# A nanobody on the acidic helices of GlnK2

The starting design was a nanobody set against a helical face of GlnK2, a nitrogen regulatory protein from Halobacteria. Nothing here was measured: both the structures and the effects on binding are computed predictions.

Target sequence: MSDADLPNDGGIKLVMAIIRPDKLADVKTALAEVGAPSLTVTNVSGRGSQPAKKSQWRGEEYTVDLHQKVKVECVVADTPAEDVADAIADAAHTGEKGDGKIFILPVENAIQVRTGKTGRDAV

Starting nanobody: QVKLEESGGGLVQAGGSLRLSCAASGSDFPFSIMGWFRQAPGKEREFVADIRRYLGRTYYADSVKGRFTIYRDNYKNTVYLQMNSLKPEDTAVYYCNAKRSLYSPQYWGQGTQVTVSS

Numbering runs sequentially along each chain, without an antibody scheme. In CDR2, R53, Y54 and L55 made backbone hydrogen bonds to target D86. Y54 also lay against target A89 and D90, L55 against E82, and R57 against P80, while Y59 hydrogen-bonded to D83. S32 of CDR1 touched target D90, and L102 and Y103 of CDR3 met target V34 and E33 on another helix. Every swap below is in the nanobody, and each variant was built on, and compared with, the best design so far.

## CDR2 and its flanking loops

R53N with G56K was predicted to leave binding about the same. N53 kept the backbone hydrogen bond to target D86, which evidently did not need arginine, and K56 found no lasting partner. Binder F29 gained contact with target H93, while L102 lost target V34.

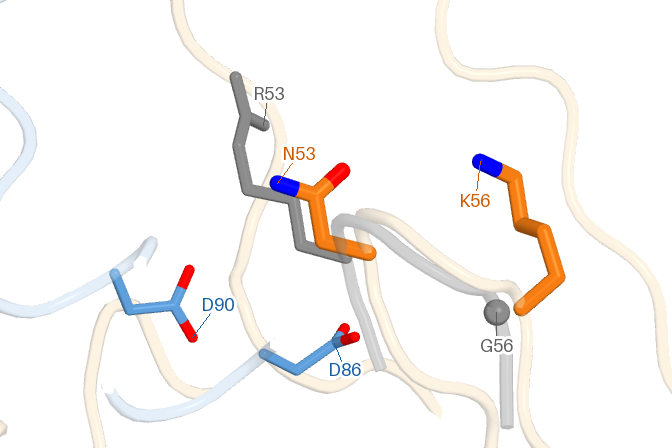
R53N and G56K near target D86 and D90, with old side chains gray, new ones orange and target residues blue. The close-ups each come from a single predicted structure, whose polar contacts are dashed; the text goes by what most predictions agree on, which may be fewer bonds.

S32H with Y103F was computed to be strongly unfavorable. The nanobody could no longer be placed reliably, so new contacts could not be read. Histidine may have crowded target D90, where the small serine had fitted, but the loss of the Y103 hydroxyl near target E33 could not be assessed separately.

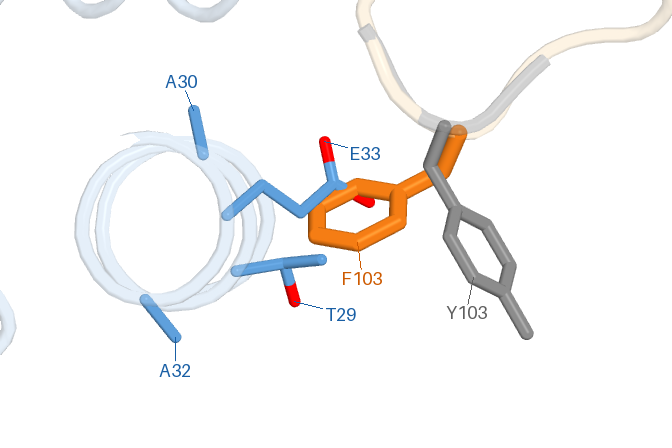
Y103F, laid onto the earlier design's pose, near target A30 and E33.

L55M with R57S was predicted to weaken binding, and the binding position became uncertain. The pair replaced the leucine lying against target E82 and the arginine covering P80. Losing a positive charge beside an acidic helix is one plausible cause.

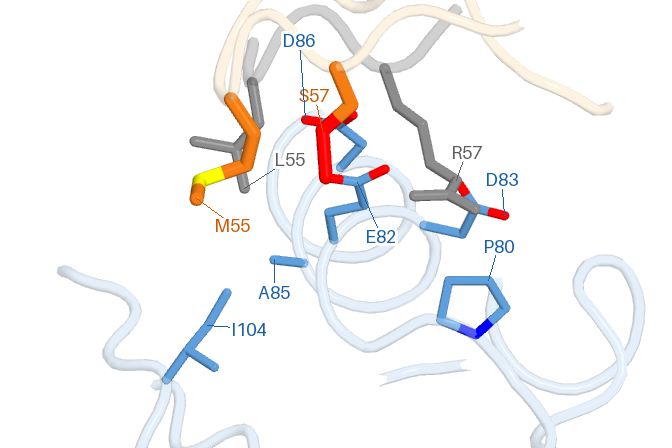
L55M and R57S near target P80, E82, D83 and D86.

Y54W with S101R was predicted to strengthen binding. W54 kept tyrosine's contacts with target D86 and A89, reached H93 and hydrogen-bonded to D90, as suits a broad ring bearing an NH donor. R101 only grazed target D90 and A91, where serine had made no regular contact, and binder L102 lost target V34. The tryptophan offers the more visible explanation, though arginine's charge may also have helped. Both swaps were carried forward.

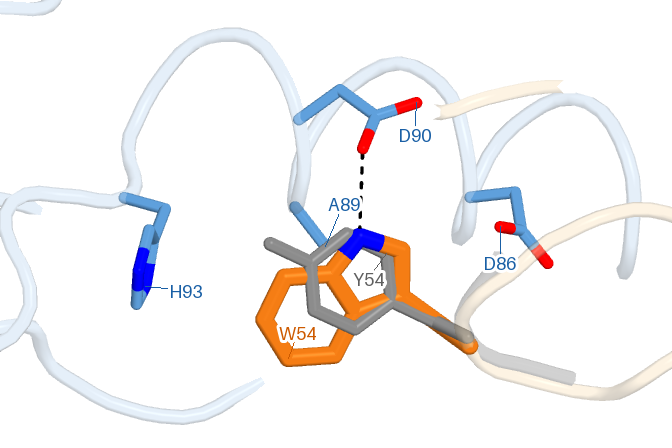
Y54W beside target D86, A89, D90 and H93.

## The E33 edge and the D90 region

R101K, L102A and Y103Q together were computed to be roughly neutral. K101 and A102 lost their predecessors' faint contacts, and Q103 rested on target E33 as tyrosine had. This edge apparently did not require large hydrophobic side chains.

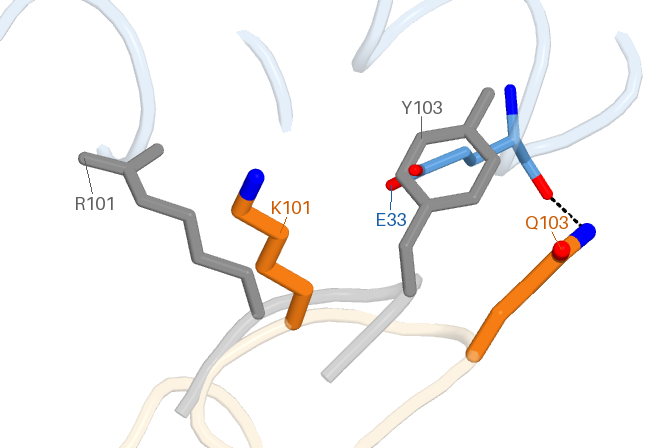
Y103Q and R101K near target E33, with the old binder laid onto the new pose.

The combination of S32E and Y103H was computed to be unfavorable. S32, by now hydrogen-bonded to target D90, gave way to a carboxylate close to both D86 and D90, and binder W54 lost its own hydrogen bond to D90. Repulsion probably outweighed the gains at target E33, where H103 bonded to the backbone and R101 formed a salt bridge.

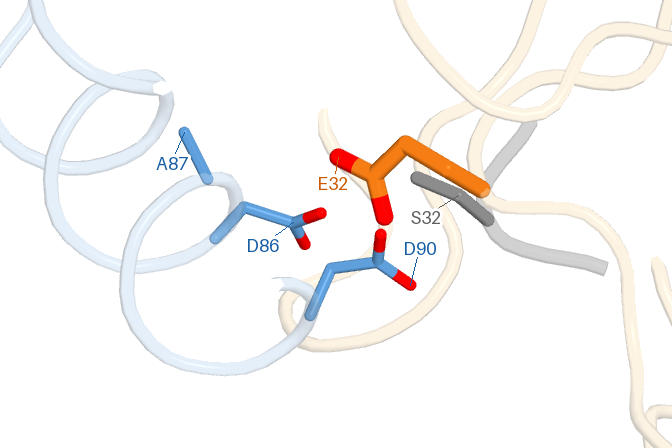
S32E beside target D86, A87 and D90.

## Along the P80–H93 stretch and its margins

Weaker binding was predicted for G56R, R57S and R101V. In the best design so far, R57 covered target P80 and formed a salt bridge with D83; serine traded these for a hydrogen bond to E82. R56 did not settle on the target, and V101 merely brushed E33 and D90. An arginine added at 56 seemingly could not make up for those removed.

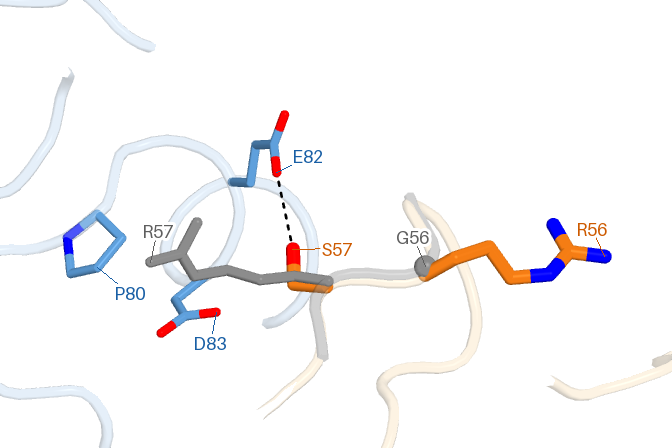
R57S and G56R near target P80, E82 and D83.

L55I with R101L was predicted to weaken binding sharply, leaving no dependable model of the complex. Isoleucine branches next to the backbone and might have disturbed the hydrogen bond from position 55 to target D86. Leucine at 101 also removed a positive charge near target D90, so the cause remained open.

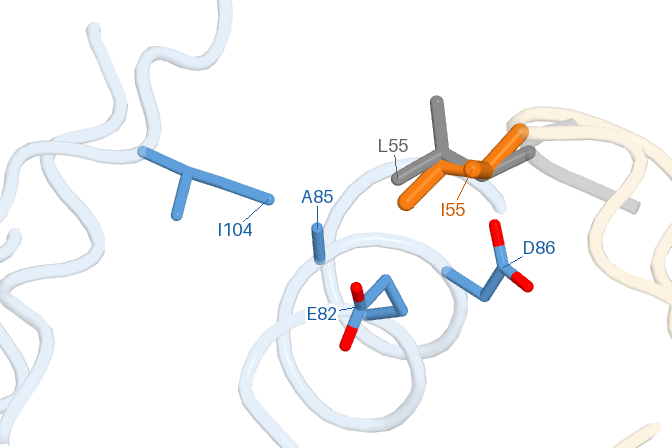
L55I among target E82, A85, D86 and I104.

R52E, L102K and Y103K were computed to be highly unfavorable as a set. No trustworthy placement emerged. R52 had lain against target D86, so glutamate there would presumably have faced a like charge, and two lysines near target E33 did not rescue the variant.

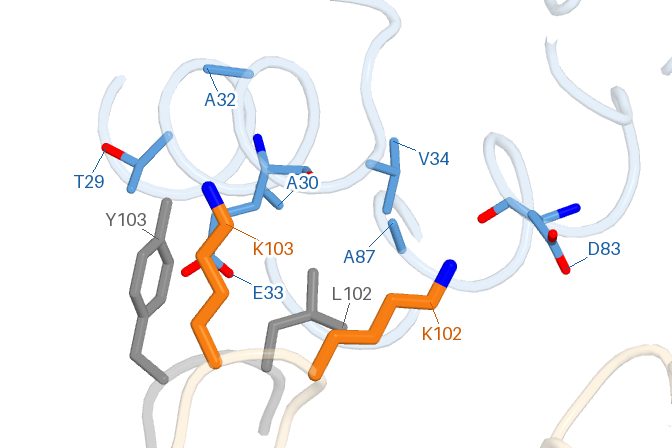
L102K and Y103K, laid onto the earlier design's pose, near target A30, E33 and V34.

For R53K, R57F and Y103D, the prediction was much weaker binding. K53 formed a salt bridge with target D90, which arginine had only skimmed. F57, however, lay on target E82, giving up P80 and the D83 salt bridge, while D103 put an acid against target E33. These changes probably cost more than the new ion pair returned.

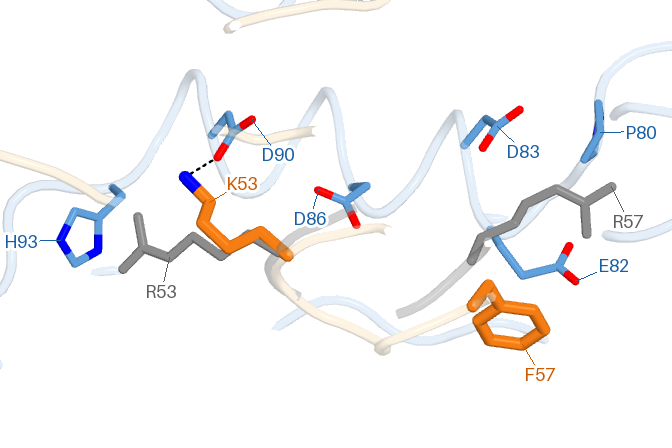
R57F and R53K near target P80, E82, D83 and D90.

R52K with Y59N was computed to be unfavorable. K52 stayed against target D86 and made a salt bridge with D83, but the shorter N59 lost both tyrosine's hydrogen bond and its packing at D83. That lost reach is the likelier explanation.

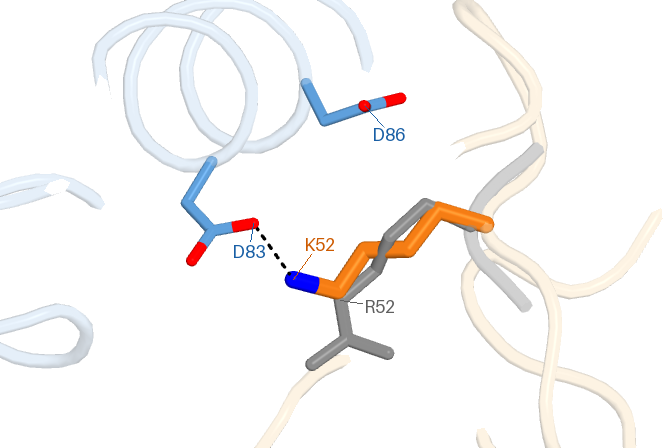
R52K beside target D83 and D86.

R57K with R101H was predicted to weaken binding. Lysine kept the charge but paired with target E82, leaving P80 and D83, and binder Y59 stopped packing against D83. H101 settled on target E33 and D90, and binder L102 and Y103 reached target V34, without making up the difference. Arginine's length and flat tip may therefore matter at 57, beyond its charge.

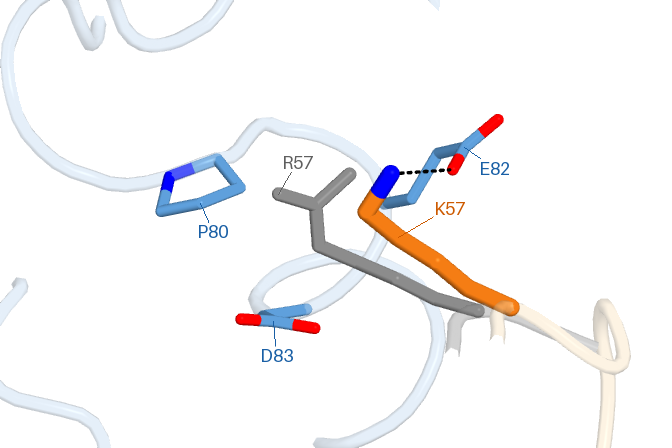
R57K near target P80, E82 and D83.

W54H with R101I was computed to be very unfavorable, and the predicted arrangement became unreliable. Histidine's smaller ring probably could not span target D86, A89 and H93 as tryptophan had, although the charge lost at 101 may have contributed.

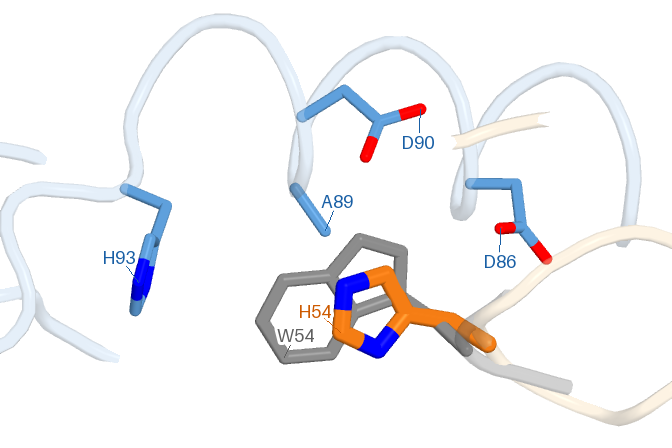
W54H, laid onto the earlier design's pose, near target D86, A89, D90 and H93.

## The rim and CDR3

F29E, T58A and L102V together were predicted to strengthen binding. E29 just reached target H93, where phenylalanine had held no steady contact. Position 58 stayed off the target, and V102 grazed target E33 much as leucine had. These small changes in contact do not explain the gain. All three swaps were kept.

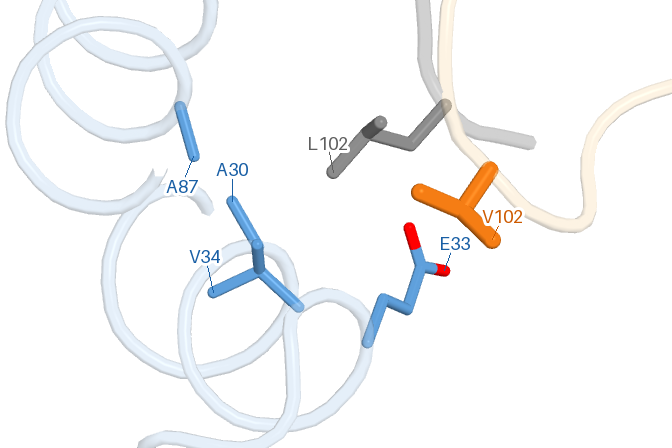
L102V near target A30, E33, V34 and A87.

R52Y with Y103F was computed to be strongly unfavorable. Y52 still lay against target D86 but could not replace the salt bridge that R52 now made with D83, and binder R57 lost target P80. F103 stayed on target E33, which points to position 52 as the likelier cause.

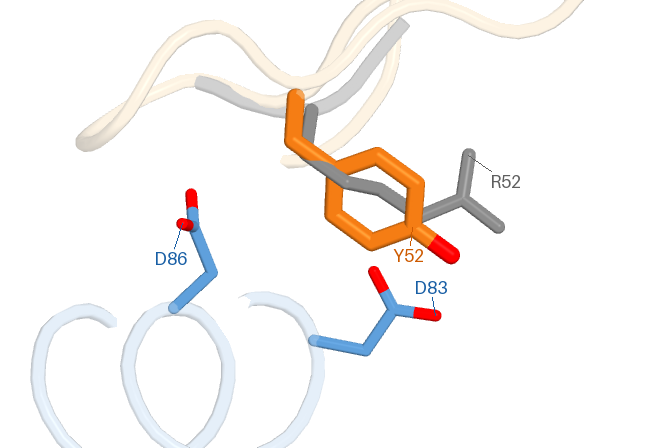
R52Y beside target D83 and D86.

V102S with Y103L made little predicted difference to binding. S102 brushed target E33 and L103 rested on it, like the residues they replaced, again suggesting a tolerant edge.

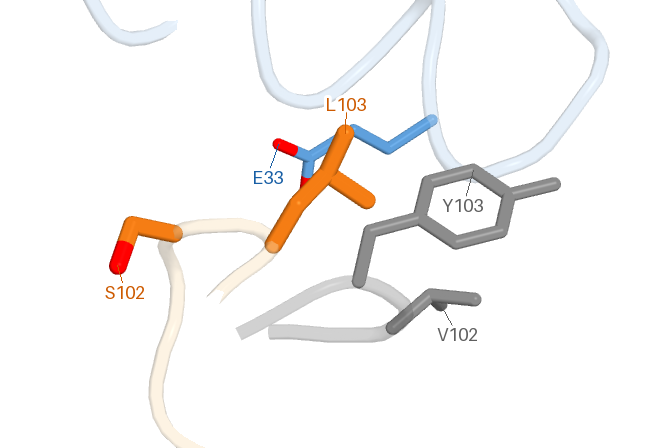
Y103L and V102S near target E33.

Y103S with P105E was computed to be favorable. Serine gave up the contact with target E33, and position 105 stayed clear of the target. Elsewhere, binder R101 settled against target A87 and D90. R53 exchanged a D90 salt bridge, present in the best design so far, for a backbone hydrogen bond to D86, and W54 packed less against D90. The benefit may have been indirect, through a shift of CDR3. Both swaps were retained.

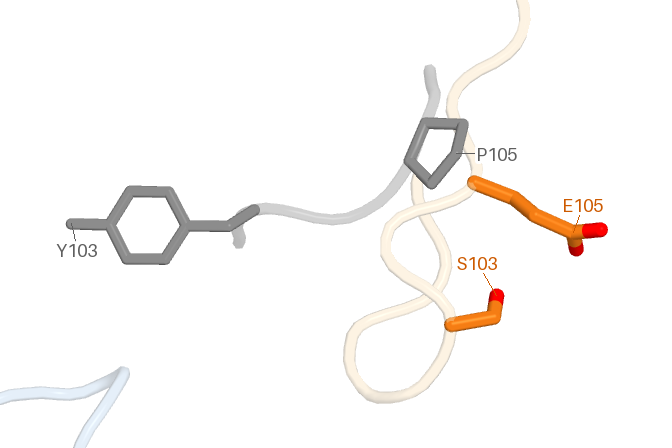
Y103S and P105E, with the old binder laid onto the new pose and no target residue close enough to be drawn.

## The complete interface

This last variant was the best overall, carrying F29E, Y54W, T58A, S101R, L102V, Y103S and P105E. It was predicted to bind far more strongly than the start, with moderate confidence in the modelled interface.

Final nanobody: QVKLEESGGGLVQAGGSLRLSCAASGSDEPFSIMGWFRQAPGKEREFVADIRRWLGRAYYADSVKGRFTIYRDNYKNTVYLQMNSLKPEDTAVYYCNAKRRVSSEQYWGQGTQVTVSS

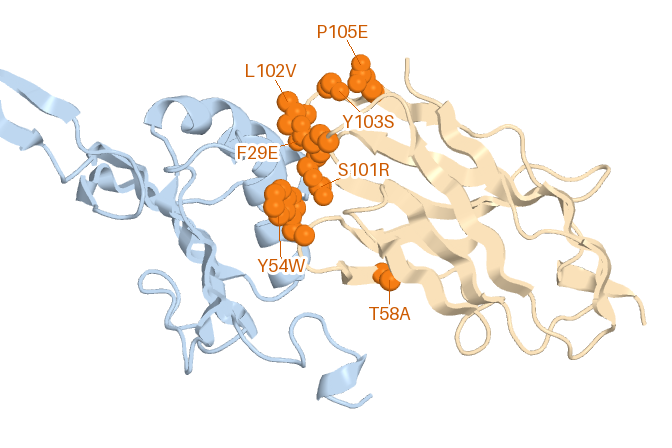
The final complex, with the target pale blue, the binder pale orange and side chains that differ from the start as orange spheres.

The predictions favor a binder that grips the target's acidic helix from E82 to D90, mainly through CDR2. The backbone at binder positions 53 to 55 hydrogen-bonds to target D86, with leucine at 55 against E82. Arginines at 52 and 57 and tyrosine at 59 surround target D83. Tryptophan at 54 covers target A89 and H93 and bonds to D90, which also receives a small serine at 32 and a salt bridge from arginine at 101, where lysine was tolerated earlier. Binder positions 102 and 103 accept varied uncharged residues, ending with valine against target A91 and a serine off the surface.

The predictions disfavor acids facing the target's acids, as at binder positions 32, 52 and 103, and loss of the positive charge at 52 or 101. They also argue against replacing L55, R57 or Y59, or shrinking W54 to histidine. Because swaps always came in groups, these preferences are inferences, and none was isolated at a single position.